Side-chain recognition between a nanobody and a MoaD/ThiS family protein

The target was a MoaD/ThiS family protein from Myxococcia, possibly a single domain of it, and the binder was a nanobody of 125 residues. All structures and outcomes described here were computed, and none was confirmed by experiment.

Target sequence: MCWQTWRTILKVKASFFGPIKRPWPEQSRQLEVGEGCTVEQLLSGLGYSPQDMRRVAVVRNGKRASLGTGLEEGDDLRFVLLAGGG

Starting design: QVQLVESGGGSVQAGGSLRLSCAASGRTDEINAIAWFRQAPGKERENVAVISWFNGNTYYAESVKGRFTISRDNAKNTVYLQMNSLKPEDTAVYYCAALDISRIGSIEASAFDYWGQGTQVTVSS

The predicted pose of the binder on its target:
Amino acid sequence: MCWQTWRTILKVKASFFGPIKRPWPEQSRQLEVGEGCTVEQLLSGLGYSPQDMRRVAVVRNGKRASLGTGLEEGDDLRFVLLAGGG
Amino acid sequence: QVQLVESGGGSVQAGGSLRLSCAASGRTDEINAIAWFRQAPGKERENVAVISWFNGNTYYAESVKGRFTISRDNAKNTVYLQMNSLKPEDTAVYYCAALDISRIGSIEASAFDYWGQGTQVTVSS
């Protein structure tokens, strides 16, 4: 988790494709996180276990990214299933 | 809307213990985390502890580590703060607050949208 004081709030869009667990029914939602938060920390904060994360690829701003990627203001994050999810 | 109701406040001698409760109701599916904050007279409101609604991960302010434990009843929408080894400087109004589901990882009071009315804790020397 990225428990921190928020001096700068980053707004990111998260979209989930396929049968991926998430805490809300919408395909996409705008989220707010603090500076220095990574993709992995965002997913952990949404209830993803390490096992869940192994099955997911992230596309950040149109390019494949790692779970360790730091988030930036305006990021468009798309989460898809690995292997056969498309 | 989320409603939060605190209970369990009171007076206790230094070294004693109290357990605070925070009952959440309403749109509890809109909660990402529940936190306890406190405000002593003449001081700014400060974070005490946070618990993630989804994974139970916790945060503690340095001043309370090892003495306070935040927890959630798995069967209820209730969060607890077990306060042990209380000190006079723990005297404050304690507030329960909820972080909206769209916000992740904040411990800052301004990020919390839903607040209880507070419960007084007084620790005498």

Residues are numbered sequentially along each chain, without an antibody numbering scheme. In the starting design, the binder's CDR3 loop bridged two parts of the target. Binder S102 and I104 made backbone hydrogen bonds with E32 in a target strand, while G105 and I107 did the same with Q4 in the target's N-terminal loop. Binder A33, V50, S52, Y59 and I107 gathered around target W3, and R103, S106 and A111 lay against target W6. The binder's N32, F54, N55 and I104 met a target helix at S44 to L46. Salt bridges joined binder E30 to target R29 and binder R103 to target E32.

Each variant was built on, and compared with, the best design so far, called the template.

1. I104L decreased predicted affinity sharply. The binder's isoleucine in CDR3 had rested against target V33 and L46, and with leucine no reliable binding pose emerged. The two side chains have the same size but branch at different carbons, which suggested that shape mattered here beyond hydrophobicity alone.

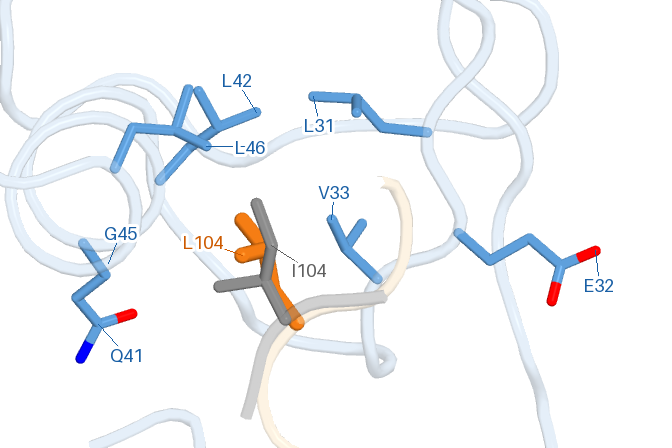
The I104L swap near target V33, L42 and L46, with the old side chain in gray, the new one in orange and target residues in blue. In every panel, a dashed line is a polar contact in that particular model; the text counts only contacts that most of the models share.

2. With F54R+I104F, predicted affinity decreased. In CDR2, arginine kept the phenylalanine's contact with target L46, reached P23 and G47, and hydrogen-bonded to the backbones of P23 and L46. Binder F104 added target L31, L42 and G45 to the isoleucine's partners. However, binder N32 lost its hydrogen bond to target G45, and S52 left target W3. The larger side chains may have gained their contacts by displacing neighbors.

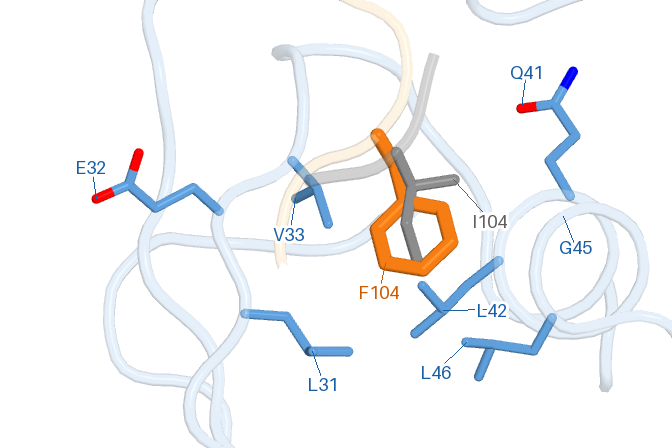
The I104F swap beside target L31, V33, L42, G45 and L46.

3. R103N+I107V brought a large decrease in predicted affinity. Binder R103 had lain against target W6 and paired with E32, while I107 had covered target W3, Q4 and T5. Both swaps shortened CDR3 side chains, and one removed a positive charge. The variant could not be placed with confidence, so neither swap could be singled out.

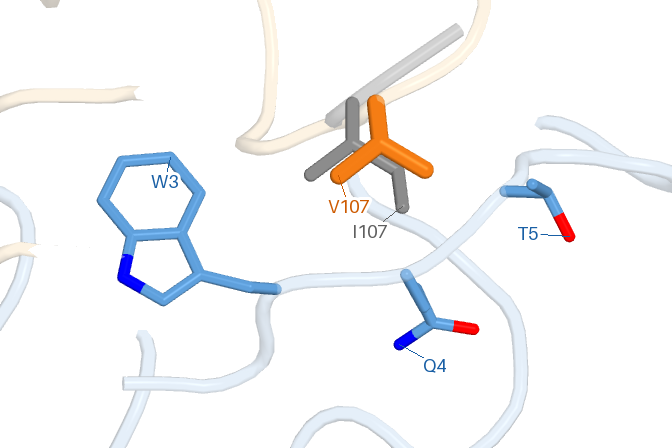
The I107V swap laid onto the template's pose, with target W3, Q4 and T5.

4. Predicted affinity decreased steeply with N57G+I104M. Glycine removed the CDR2 side chain that had touched target M1, and methionine put a flexible, unbranched chain where isoleucine had met target V33 and L46. Either could have loosened the fit, but the pose was too uncertain to show how.

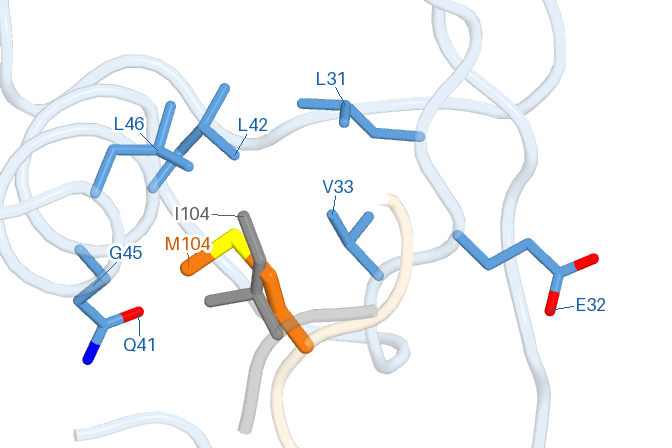
The I104M swap near target V33, L42 and L46.

5. I101E caused a large decrease in predicted affinity. This CDR3 isoleucine had leaned on target P23 and W24, and the variant had no dependable pose. A carboxylate is costly to withdraw from water, and it was probably a poor partner for those two largely nonpolar rings.

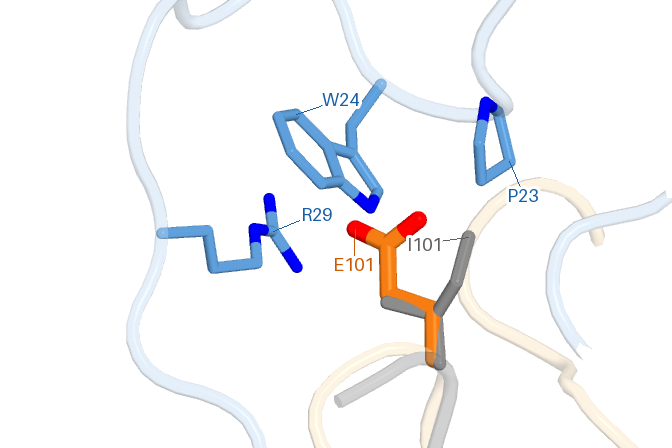
The I101E swap laid onto the template's pose, near target P23, W24 and R29.

6. For S52F+I104L, predicted affinity decreased greatly. The pose shifted, and binder position 52 moved from target W3 to L46 and G47. L104 still touched the target helix but lacked the backbone bond to E32. Binder F54 found new partners, while E30, N32 and A33 lost their hold on target R29, G45 and W3, respectively. The phenyl ring may have been too large for its site, although I104L had been damaging by itself.

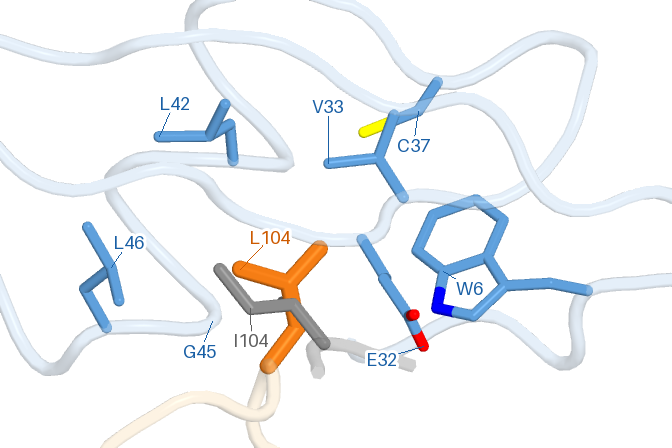
The I104L swap with target V33, L42, G45 and L46.

7. G105A decreased predicted affinity by a wide margin. The binder's glycine had made a backbone hydrogen bond with target Q4, and one added methyl group left the complex without a credible pose. Glycine permits close approach and unusual backbone angles, and this part of CDR3 may have needed either.

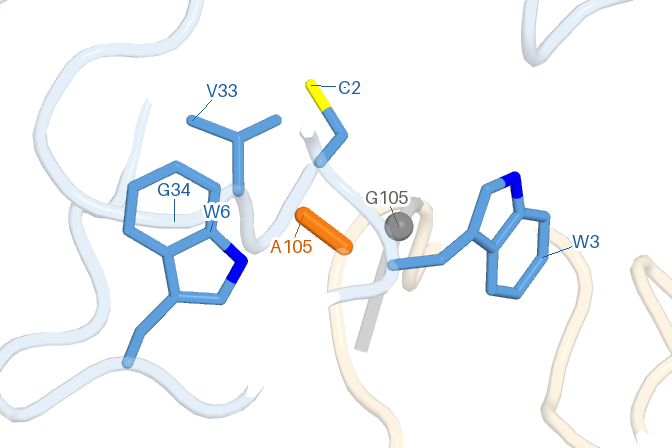
The G105A swap among target C2, W3, W6, V33 and G34.

8. S102T+R103K increased predicted affinity. In CDR3, threonine kept the serine's backbone bond to target E32 and added a contact with L31. Lysine stayed against target W6 and E32, though without the arginine's salt bridge, which thus appeared dispensable. The threonine's methyl group plausibly suited the nonpolar L31, but the two swaps were not separated. The variant became the template.

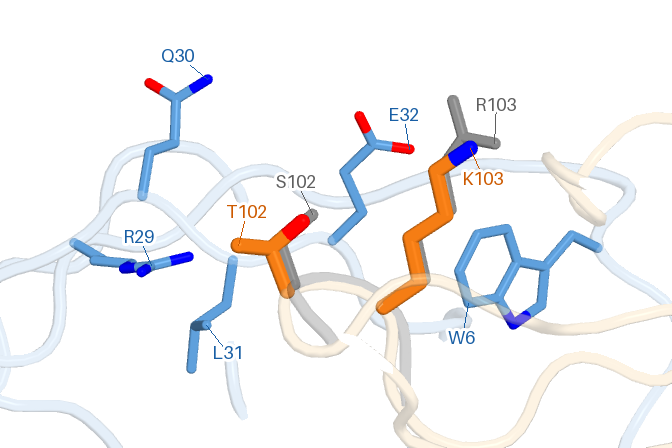
The S102T+R103K swaps beside target W6, L31 and E32.

9. Predicted affinity increased with F54Q. The binder's phenylalanine had touched target L46 and G47, whereas glutamine lay against G45 and L46. The neighboring binder N55 gained a further hydrogen bond to target S44. A slimmer, polar side chain may have let CDR2 settle better against the end of the helix. This swap was carried forward.

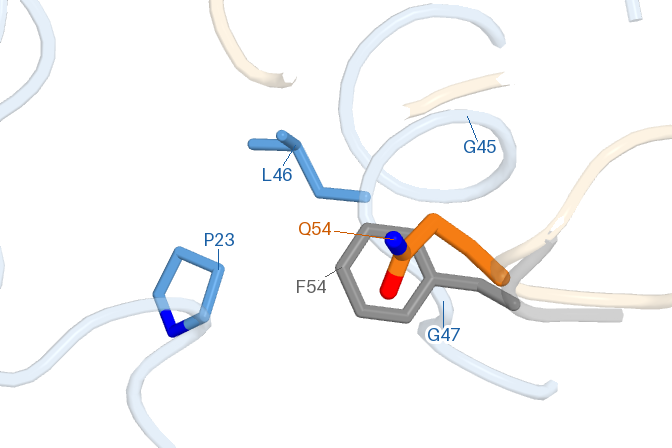
The F54Q swap near target G45, L46 and G47.

10. S106A+E108D gave an increase in predicted affinity. In CDR3, alanine remained against target W6, presenting a methyl group without the serine's hydroxyl. Aspartate kept the glutamate's hydrogen bond to the W6 backbone and touched target T5, which binder I107 released. A less polar neighbor for the indole and a shorter, less flexible acid could each have helped. Both swaps entered the template.

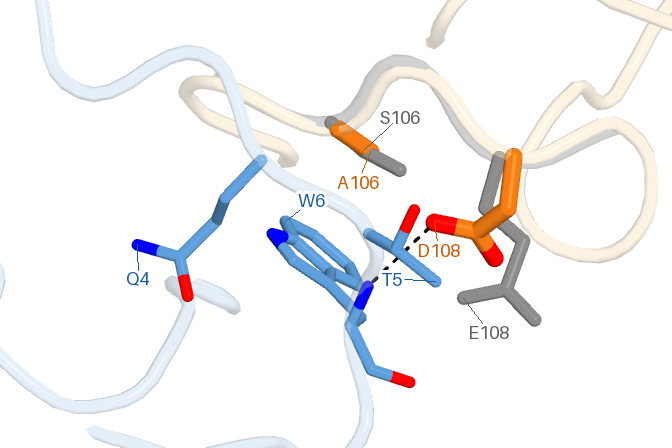
The S106A+E108D swaps along target Q4, T5 and W6.

11. N55S left predicted affinity essentially unchanged. The CDR2 asparagine had made hydrogen bonds with target S44, whereas serine only grazed it, and binder Q54 lost contact with target G45. These bonds apparently contributed little overall, perhaps because water could replace them. The template kept N55.

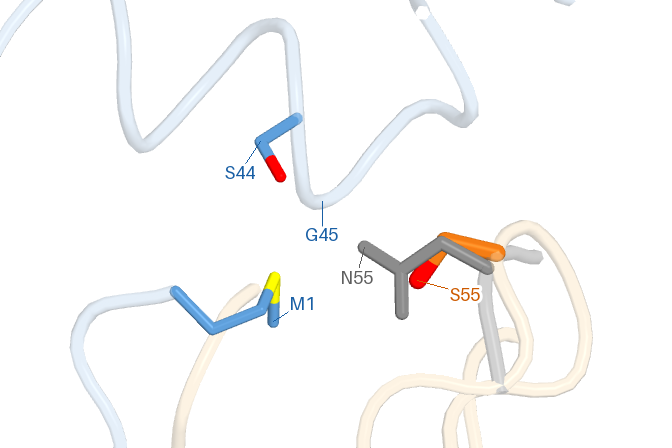
The N55S swap near target M1, S44 and G45.

12. With S52T+I104L, predicted affinity decreased. Binder T52 touched target M1 as well as W3, and L104 kept the isoleucine's contacts while adding target L42. Binder N57 and T58 formed new hydrogen bonds, but A33 left target W3 and Q54 left G45 and L46. Leucine again accompanied a decrease, although this time the pose survived.

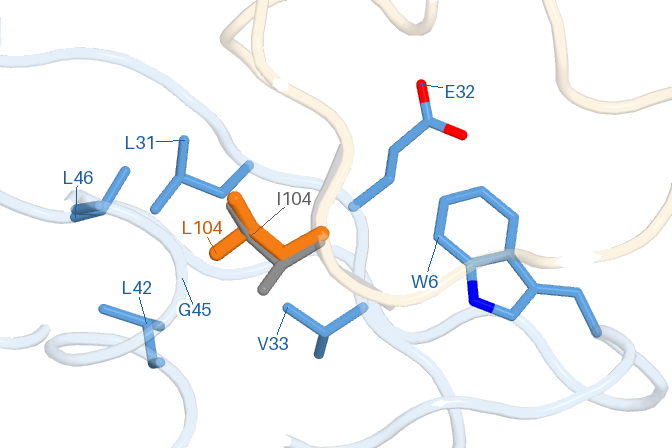
The I104L swap among target V33, L42, G45 and L46.

13. N32R decreased predicted affinity strongly. The CDR1 asparagine had hydrogen-bonded to the backbone of target G45, while arginine merely rested on L46. Binder Q54 also lost its helix contacts, and N55 lost one bond to target S44. The long, charged chain probably crowded a site that suited a short amide.

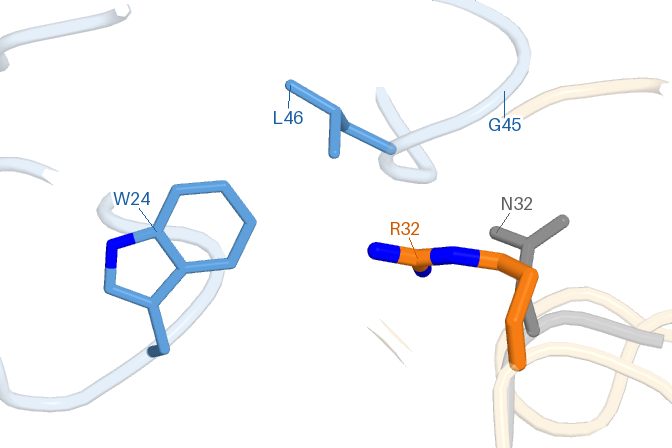
The N32R swap near target W24, G45 and L46.

14. A large decrease in predicted affinity followed S52N+G105W. Binder N52 still touched target W3. Tryptophan at 105 spread over target C2, W3 and Q4 but gave up the glycine's backbone bond to Q4, and binder N55 lost a bond to target S44. Together with G105A, this suggested that side-chain contacts could not replace the close backbone approach of glycine.

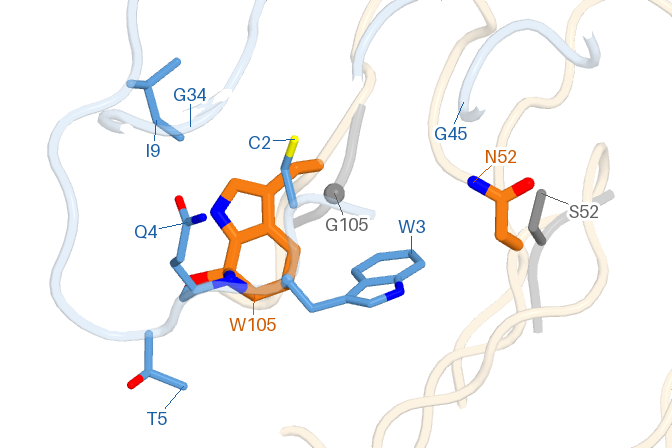
The S52N+G105W swaps with target C2, W3, Q4 and G45.

15. S52A+I104M decreased predicted affinity severely. Binder A52 stayed against target W3. Methionine kept the backbone bond to target E32 but exchanged V33 for L42, and binder N32 and Q54 both lost target G45. The unbranched chain may have fitted poorly between strand and helix, though the missing serine hydroxyl could also have mattered.

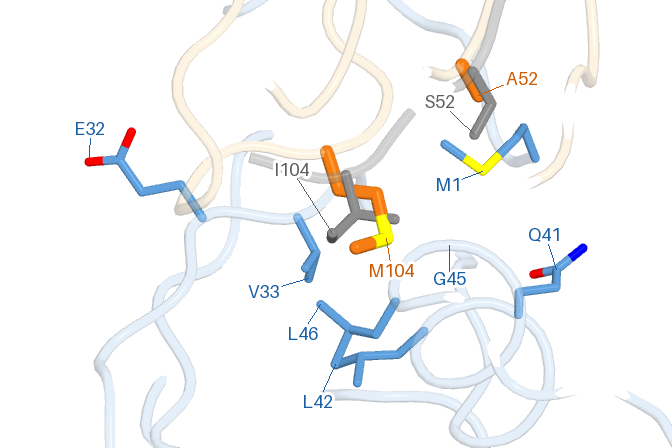
The S52A+I104M swaps with target M1, V33, L42, G45 and L46.

16. Predicted affinity decreased markedly with Y59I+T102Y. Binder I59 still met target W3, but without an aromatic ring, and nearby N57 lost its contact with target M1 and its hydrogen bond to W3. Binder Y102 kept the threonine's contacts, reached target W24 and hydrogen-bonded to R29. A weakened enclosure of W3 may have outweighed these additions, or the tyrosine may itself have been too bulky.

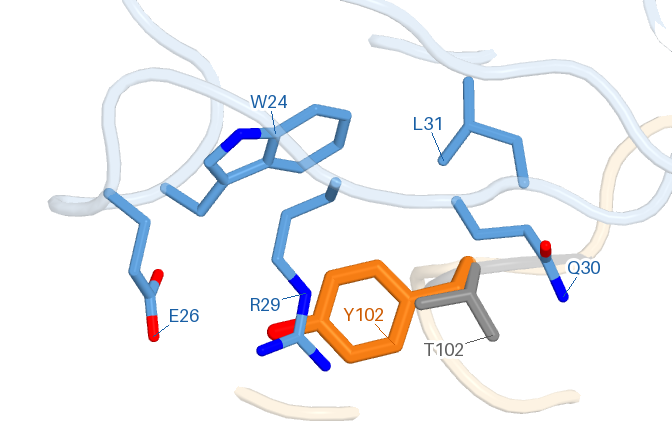
The T102Y swap beside target W24, R29 and L31.

17. E30P+A33T produced a large decrease in predicted affinity. In CDR1, proline abolished the salt bridge to target R29 and made no lasting contact of its own. Threonine touched target W3, as alanine had. The lost charge pair, a stiffened loop or crowding at W3 could each have been responsible.

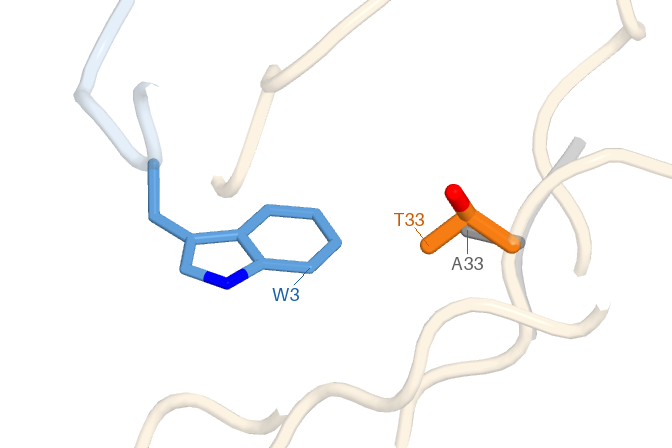
The A33T swap next to target W3.

18. T102I+I107V made no appreciable difference to predicted affinity. Binder I102 retained the contact with target L31 and the backbone bond to E32, so a hydroxyl seemed unnecessary there. V107 likewise preserved the interactions with target W3 and Q4. The tolerance of valine pointed to R103N as the likelier cause of the decrease in variant 3, although the template had since changed. Neither swap was kept.

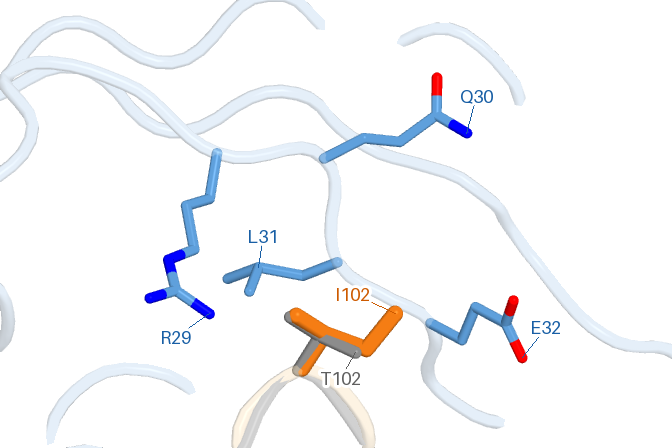
The T102I swap along target R29, Q30, L31 and E32.

19. With I104S+G105D, predicted affinity decreased drastically. Serine removed the binder's nonpolar bulk from target V33 and L46, and aspartate placed a charged side chain where glycine had approached target Q4. No trustworthy pose remained, in keeping with the earlier sensitivity of both positions.

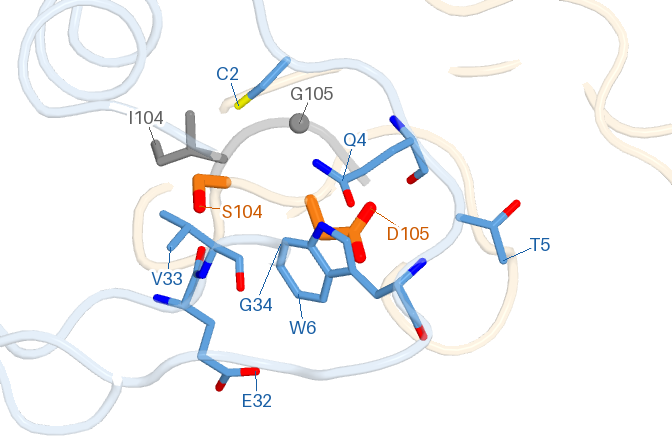
The I104S+G105D swaps laid onto the template's pose, near target Q4, W6, E32 and V33.

The best design was variant 10, which carried F54Q+S102T+R103K+S106A+E108D. Its predicted affinity was far higher than that of the starting design, and its interface was modelled with confidence.

Final design: QVQLVESGGGSVQAGGSLRLSCAASGRTDEINAIAWFRQAPGKERENVAVISWQNGNTYYAESVKGRFTISRDNAKNTVYLQMNSLKPEDTAVYYCAALDITKIGAIDASAFDYWGQGTQVTVSS

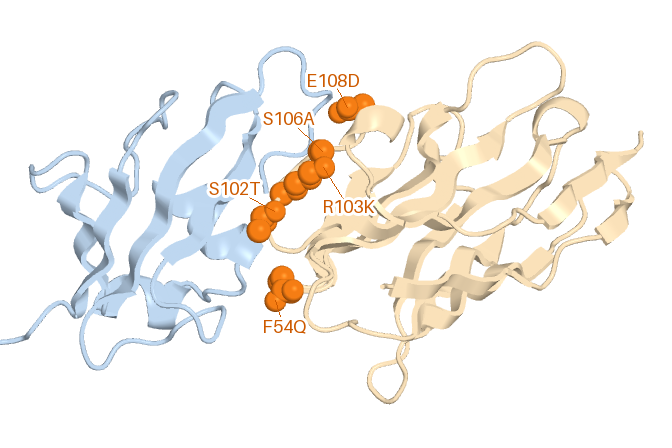
The final complex, with the target in pale blue, the binder in pale orange and the side chains that differ from the start as orange spheres.

The predictions favored a binder whose CDR3 backbone paired with both E32 and Q4 of the target. At its center were I104, between the target's strand and helix, and G105, and every variant that altered either had lower predicted affinity. Around them, the preferred design had a compact branched residue at 102 for target L31, and a long basic one at 103 with a small nonpolar one at 106 for target W6. A branched aliphatic side chain at 107 and a short acid at 108 completed the hold on the target's N-terminal loop. Several of these preferences rested on paired swaps.

Outside CDR3, the predictions favored amides at binder 32 and 54 against the target helix, while position 55 was more permissive. They also supported keeping E30 opposite target R29, and A33, S52 and Y59 around target W3, though none was changed alone. The swaps to avoid were an acid at 101, arginine at 32, any side chain at 105 and the tested substitutes for isoleucine at 104. Larger side chains often gained contacts while predicted affinity decreased, and the increases came with side chains of similar or smaller size that preserved the backbone pairing.